Nanobody design against a bacterial anti-sigma factor antagonist

The nanobody covers a patch of helices and adjoining loops on a bacterial anti-sigma factor antagonist, where leucine, isoleucine and valine side chains lie among polar and charged ones. All structures and outcomes here are computed from models of the interface, not measured.

Target sequence: MATVNVEQTQQGVVLKIDGRFDFNLHGEFRDAYEGALRENEPAKFIIDMAGTEYMDSSALGMLLILRDRLGCNSNRQVIVNCNKDILEILQVSNFDKLFTIQ

Starting nanobody: QVQLQESGGGLVQAGGSLRLSCAASERTSNVLVRGWFRQAPGREREFLAQIVWFVGLTYYAESVKDRTTISRDNAKNTVYLEMNNLNADDTGIYFCAAVLIIGRPSRSLKTYWGQGTQVTVSS

Backbone model:
Amino acid sequence: MATVNVEQTQQGVVLKIDGRFDFNLHGEFRDAYEGALRENEPAKFIIDMAGTEYMDSSALGMLLILRDRLGCNSNRQVIVNCNKDILEILQVSNFDKLFTIQ
Amino acid sequence: QVQLQESGGGLVQAGGSLRLSCAASERTSNVLVRGWFRQAPGREREFLAQIVWFVGLTYYAESVKDRTTISRDNAKNTVYLEMNNLNADDTGIYFCAAVLIIGRPSRSLKTYWGQGTQVTVSS
């Protein structure tokens, strides 16, 4: 089962995605970032994919919804710790043109 | 295994427009992107446009973005390419492609290609 774990830091809110980042995670993902925004309105979100084993187009959609929520063209989303398969998905879909991927 | 079929090619006058269709043989939930490429004689296959299938986000090659539109019809499982203001340099074989996320142990992407449709631009 996939999970979203939230950690508040001085650099922003870390959303740690463990397992499969697909449509089944949509409610938990939304609750995580909306909860964080309600609490402190962080400068940015760090989407930590170290434990992410799979993602699909629904996950891409969830990332775009968050991007819209934070204002397009902002550096308020950073994606980190992608494995090779996740990175390839982001690159093939040209999400590396929309997000900072480290 | 998905099969892709392009249609709409043929002879087009310079300054005219091109509208291609690409139907996929079956609907799959693991499609990441659908896109269009072309290949002129003696040149490498060139990316033109793509659409991230479920979200509708589009991306275009810089060389053609001001005159090209990719779109989709989800009900018909079909992706379209429109290109305006054609010139002789647009002559070539146009291919559609689909990239699927394969849920195998490697979780690799797999690209499927159509057979291509010839477009010839005459003066």
């Amino acid at each position: 089962m996939a999970t979203v774990n939230v950690e508040q830091t001085q650099q922003g809110v870390v959303l740690k995605i463990d397992g499969r980042f697909d449509f089944n995670l949509h409610g938990e993902f939304r609750d995580a970032y909306e909860g964080a925004l309600r609490e402190n309105e962080p400068a940015k979100f760090i989407i930590d994919m170290a434990g992410t084993e799979y993602m699909d187009s629904s996950a891409l959609g969830m990332l775009l919804i968050l991007r819209d929520r934070l204002g397009c063209n902002s550096n308020r989303q950073v994606i980190v710790n992608c494995n090779k398969d996740i990175l390839e998905i982001l690159q093939v879909s040209n999400f590396d043109k929309l997000f900072t991927i480290q | 295994q998905v099969q892709l079929q392009e249609s709409g090619g043929g002879l087009v006058q310079a300054g005219g427009s091109l509208r291609l269709s690409c139907a996929a043989s079956e609907r799959t939930s693991n499609v990441l992107v659908r896109g269009w490429f072309r290949q002129a004689p003696g040149r490498e296959r060139e990316f033109l446009a793509q659409i991230v299938w479920f979200v509708g986000l589009t991306y275009y090659a810089e060389s053609v973005k001001d005159r090209t539109t990719i779109s989709r019809d989800n009900a018909k499982n079909t992706v379209y390419l429109e290109m305006n203001n054609l010139n002789a340099d647009d002559t070539g074989i146009y291919f559609c492609a689909a990239v699927l996320i394969i849920g195998r142990p490697s979780r690799s992407l797999k690209t499927y290609w159509g057979q291509g449709t010839q477009v010839t631009v005459s003066s």

Numbering is sequential along each chain and follows no antibody scheme. At the start, binder Leu32 and Val33 in CDR1, with Val99, Ile101 and Leu109 in CDR3, cover the area around target Ile89, Val92 and Ser93, while CDR2 reaches target Leu64 and Asn94. Each mutant is made from and compared with the incumbent, the best design so far.

Leu57Phe, Tyr59Pro and Ser106Lys together come out behind the starting design in the prediction. In CDR2, Phe57 adds contacts with target Asn94 and Leu98, but Pro59 loses the tyrosine's contact with target Lys97. Binder position 106 only grazes target Asp85 either way, and no single mutation can be blamed.

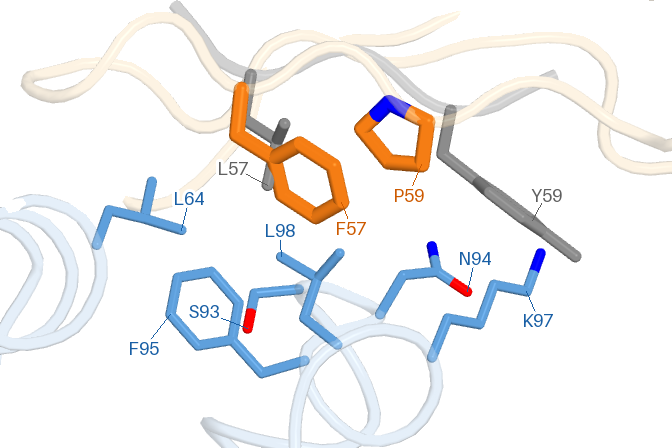
Leu57Phe and Tyr59Pro, with old side chains in gray, new ones in orange, and target residues including Leu64, Asn94, Lys97 and Leu98 in blue. In every panel, a dashed line is a polar contact in that particular model; the discussion ignores those that don't recur across predictions.

Gln50Glu leaves predicted binding about the same, so the incumbent stays. This CDR2 residue trades a hydrogen bond to the backbone of target Val92 for one to target Asn94, apparently an even exchange.

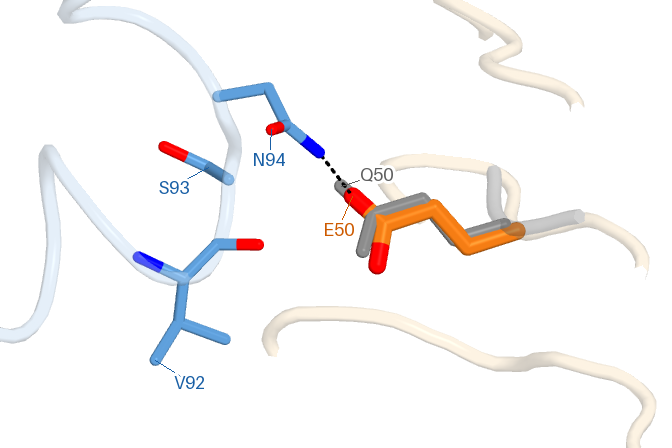
Gln50Glu beside target Val92, Ser93 and Asn94.

Phe54Ile with Ile101Val is predicted to weaken binding. In the incumbent, binder Phe54 rests on target Ser57, and binder Ile101 on target Tyr54, Asp56 and Ile89. Both replacements are smaller and may fill the space less well, but the mutant cannot be placed reliably on the target.

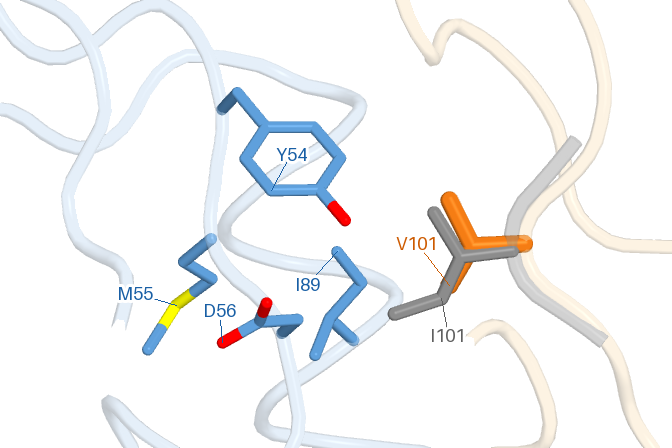
Ile101Val with target Tyr54, Met55, Asp56 and Ile89.

The mutant carrying Leu57Arg and Ile101Leu is predicted to bind worse, and its position on the target is uncertain. Arginine brings a charge to where binder Leu57 meets the hydrophobic target residues Leu64 and Phe95. That could be costly, as could the altered branching at binder position 101.

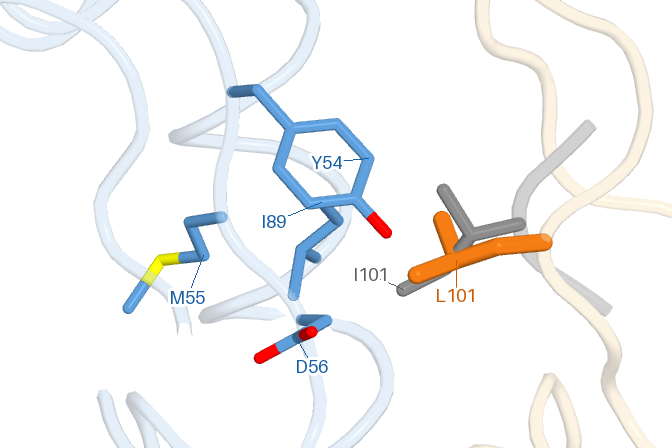
Ile101Leu with target Tyr54, Met55, Asp56 and Ile89.

Leu32Phe plus Leu57Ile falls far behind in the prediction, with no dependable model of the complex. Binder Leu32 sits against target Ile89 and Val92, where an aromatic ring may be too bulky, though the CDR2 mutation could also contribute.

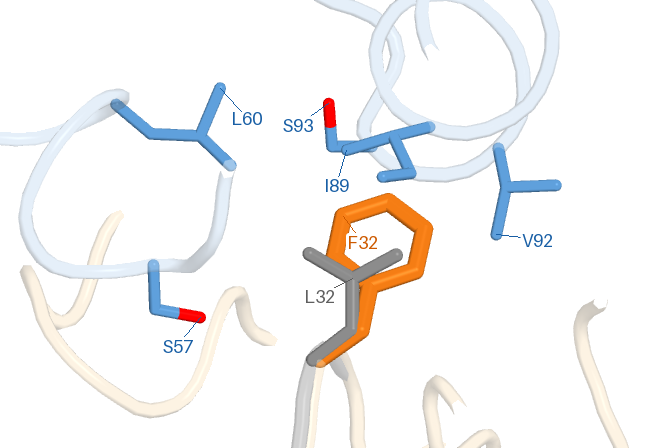
Leu32Phe laid onto the incumbent's pose, near target Leu60, Ile89, Val92 and Ser93.

Arg107Tyr comes out level with the incumbent in the prediction and is not kept. The CDR3 arginine only brushes target Asp85, whereas tyrosine hydrogen-bonds to target Arg20 and leans on target Tyr54. Binder Ile101 loses its own contact with that target tyrosine, which may cancel the gain.

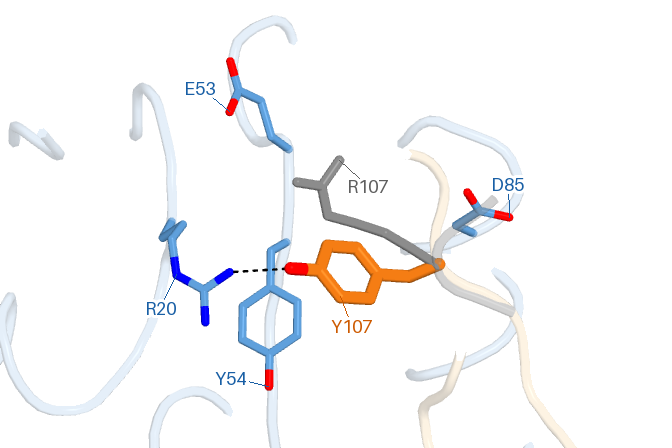
Arg107Tyr among target Arg20, Glu53, Tyr54 and Asp85.

Tyr59Phe with Arg107Lys is predicted to strengthen binding, and this mutant becomes the incumbent. Without its hydroxyl, the CDR2 ring stays on target Asn94 and exchanges target Lys97 for Leu98, plausibly a better partner for a nonpolar ring. Binder Lys107 makes no lasting contact, but this pair alone cannot separate the two effects.

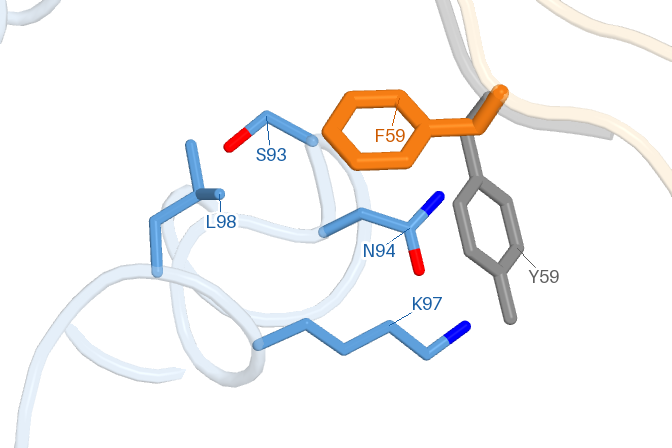
Tyr59Phe beside target Ser93, Asn94, Lys97 and Leu98.

Combining Leu32Thr, Gln50Thr and Gly103Phe is predicted to weaken binding greatly. The new contacts are unclear, but threonine may be too short to replace either binder Leu32, now against target Ile89, Val92 and Ser93, or the hydrogen bond from binder Gln50. Phe103 also adds bulk where CDR3 just skims target Tyr54.

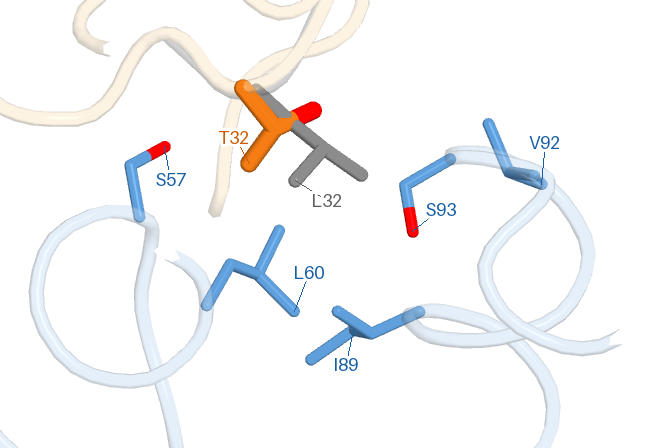
Leu32Thr laid onto the incumbent's pose, near target Leu60, Ile89, Val92 and Ser93.

Val31Glu and Val52Pro leave the design far behind in the prediction, without a trustworthy pose. In the incumbent, the backbone of binder Val31 hydrogen-bonds to target Ser57, and binder Val52 touches target Ser93. Proline may distort CDR2, or the new charge may unsettle CDR1.

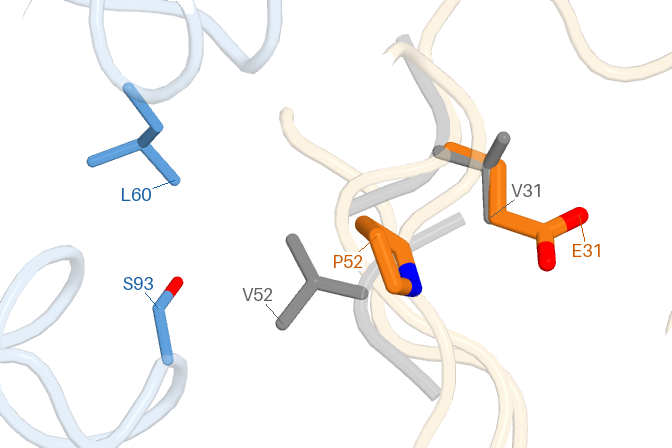
Val52Pro and Val31Glu with target Leu60 and Ser93.

With Val99Phe, the nanobody is predicted to bind worse. Both side chains at this CDR3 position meet target Val92, so the contacts do not explain the loss. The larger ring finds no additional partner.

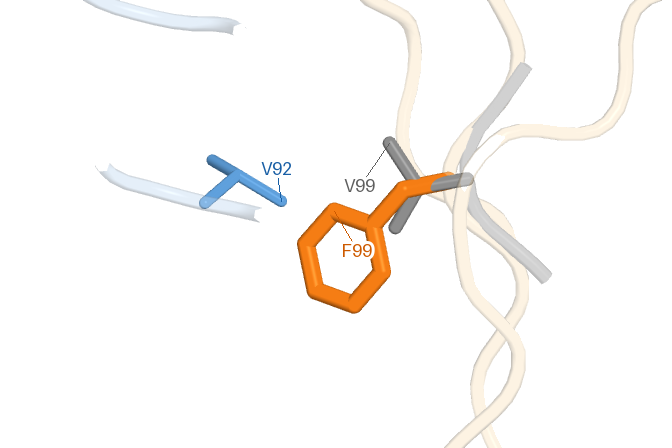
Val99Phe next to target Val92.

The Val33Asn, Phe59Ser and Ser106Trp mutant is predicted to bind far worse, and no reliable arrangement emerges. Polar side chains replace the binder valine on target Ser93 and the binder ring on target Asn94 and Leu98. Lost packing is a likely cause, although the bulky tryptophan in CDR3 may share the blame.

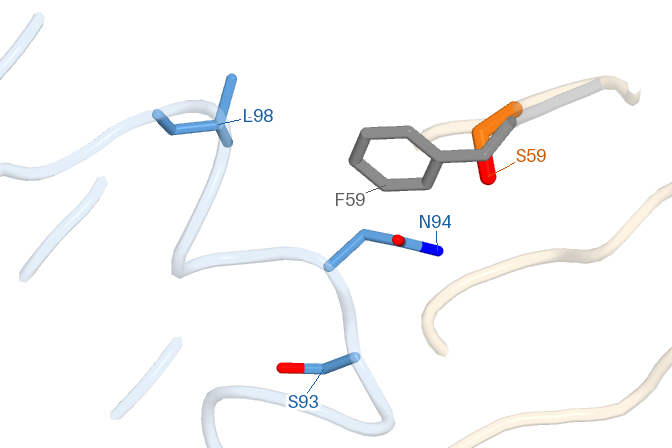
Phe59Ser laid onto the incumbent's pose, beside target Ser93, Asn94 and Leu98.

Leu32Arg, Gly103Asp and Ser108Ile come out far behind in the prediction, leaving the binding geometry unresolved. Binder Arg32 would put a charge against target Ile89 and Val92, and isoleucine cannot make the side-chain hydrogen bond that serine can offer target Glu88. Either could hurt, as could the new CDR3 aspartate.

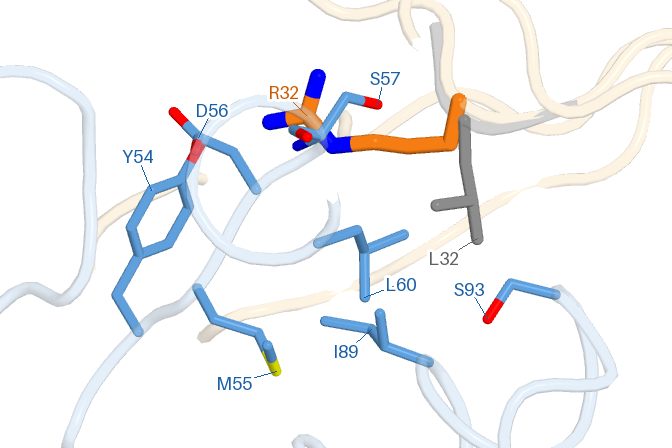
Leu32Arg laid onto the incumbent's pose, with target residues including Asp56, Leu60, Ile89 and Ser93.

Ser108Pro comes out ahead in the prediction and is carried forward. The CDR3 serine touches target Asp85 and hydrogen-bonds to target Glu88, while proline gives up that bond and lies against target Asp85, Glu88 and Ile89. The backbone of binder Ser106 also gains a hydrogen bond to target Asp85. Proline may both add nonpolar surface and hold the loop in a shape that suits this helix.

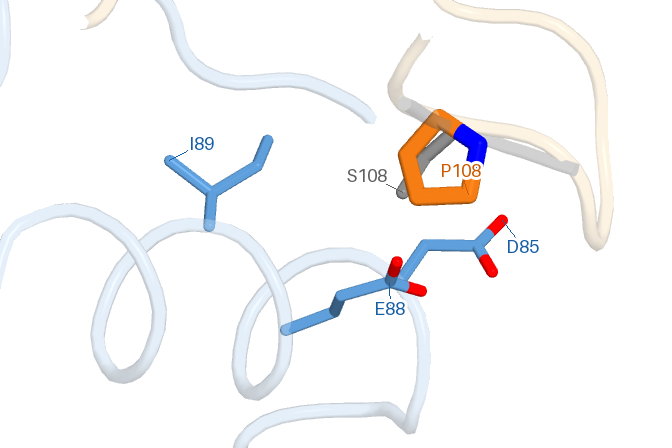
Ser108Pro with target Asp85, Glu88 and Ile89.

Phe59Tyr is predicted to weaken binding, so phenylalanine stays. Restoring the hydroxyl moves the ring's contact from target Leu98 back to Lys97, and a regained contact between binder Leu57 and target Phe95 does not make up for it. This single reversal supports Phe59 as a source of the earlier gain.

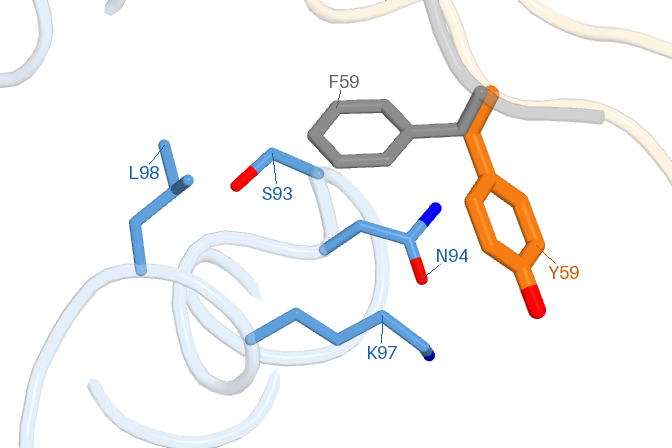
Phe59Tyr beside target Ser93, Asn94, Lys97 and Leu98.

A mutant with Gln50Glu, Arg104Ser and Ser106Gly is predicted to bind better and takes over as the incumbent. Binder Glu50 again swaps the bond to target Val92 for one to Asn94, and binder Phe59 adds target Lys97 to its contacts. In CDR3, position 104 still scarcely reaches target Asp85, and Gly106 keeps the backbone bond to it. Since Gln50Glu alone made little difference earlier, the gain may depend on its companions or on the changed background.

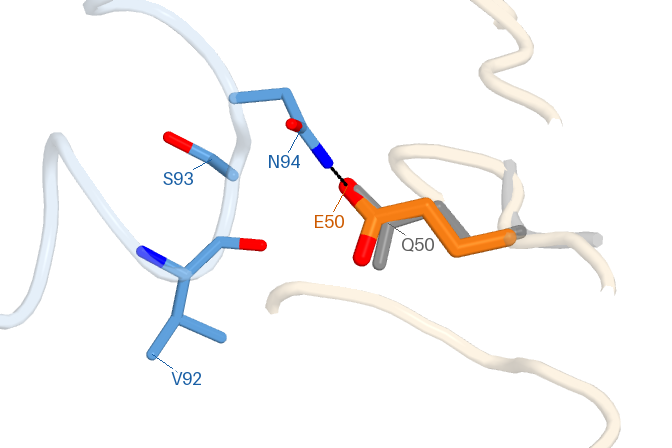
Gln50Glu with target Val92, Ser93 and Asn94.

Lys107Gln makes no appreciable difference to predicted binding and is not adopted. Both side chains have only a glancing contact with target Asp85, consistent with a tolerant position at the rim.

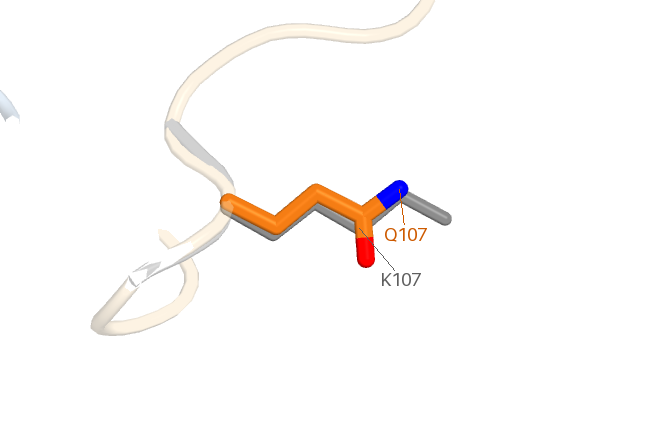
Lys107Gln, with no target residue close enough to be drawn.

The best design overall carries Gln50Glu, Tyr59Phe, Arg104Ser, Ser106Gly, Arg107Lys and Ser108Pro. It comes out far ahead of the start in the prediction, and its interface is modelled with confidence.

Final nanobody: QVQLQESGGGLVQAGGSLRLSCAASERTSNVLVRGWFRQAPGREREFLAEIVWFVGLTFYAESVKDRTTISRDNAKNTVYLEMNNLNADDTGIYFCAAVLIIGSPGKPLKTYWGQGTQVTVSS

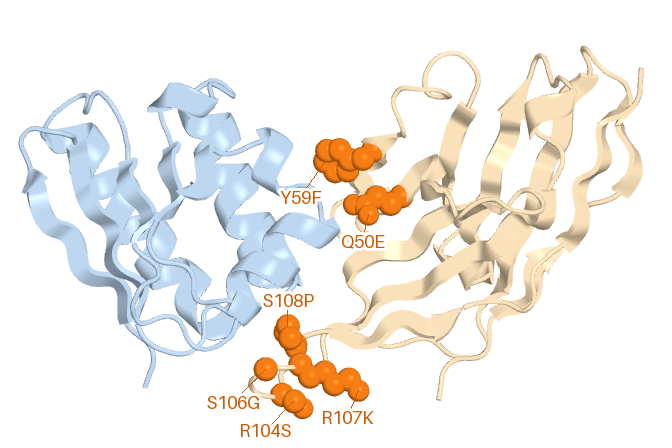
The whole final complex, with the target in pale blue, the binder in pale orange and side chains that differ from the start as orange spheres.

The predictions favor a binder that covers the area around target Ile89, Val92 and Ser93 with aliphatic side chains, here Leu32, Val33, Val52, Val99 and Leu109. Binder Val55 and Leu57 extend this cover to target Leu64, and binder Ile101 to target Tyr54 and Asp56. The clearest preferences on the binder, each isolated by a single mutation, are phenylalanine over tyrosine at 59, proline over serine at 108 and valine over phenylalanine at 99. Hydrogen bonds complete the interface, from binder Glu50 to target Asn94 and from the binder backbone at 31 and 106 to target Ser57 and Asp85, respectively.

The predictions argue against aromatic, polar or charged replacements for binder Leu32, and against removing the ring at 59 or replacing Ile101, although all of these appear only alongside other mutations. Binder position 107 accepts varied side chains, and extra contacts there bring no predicted benefit.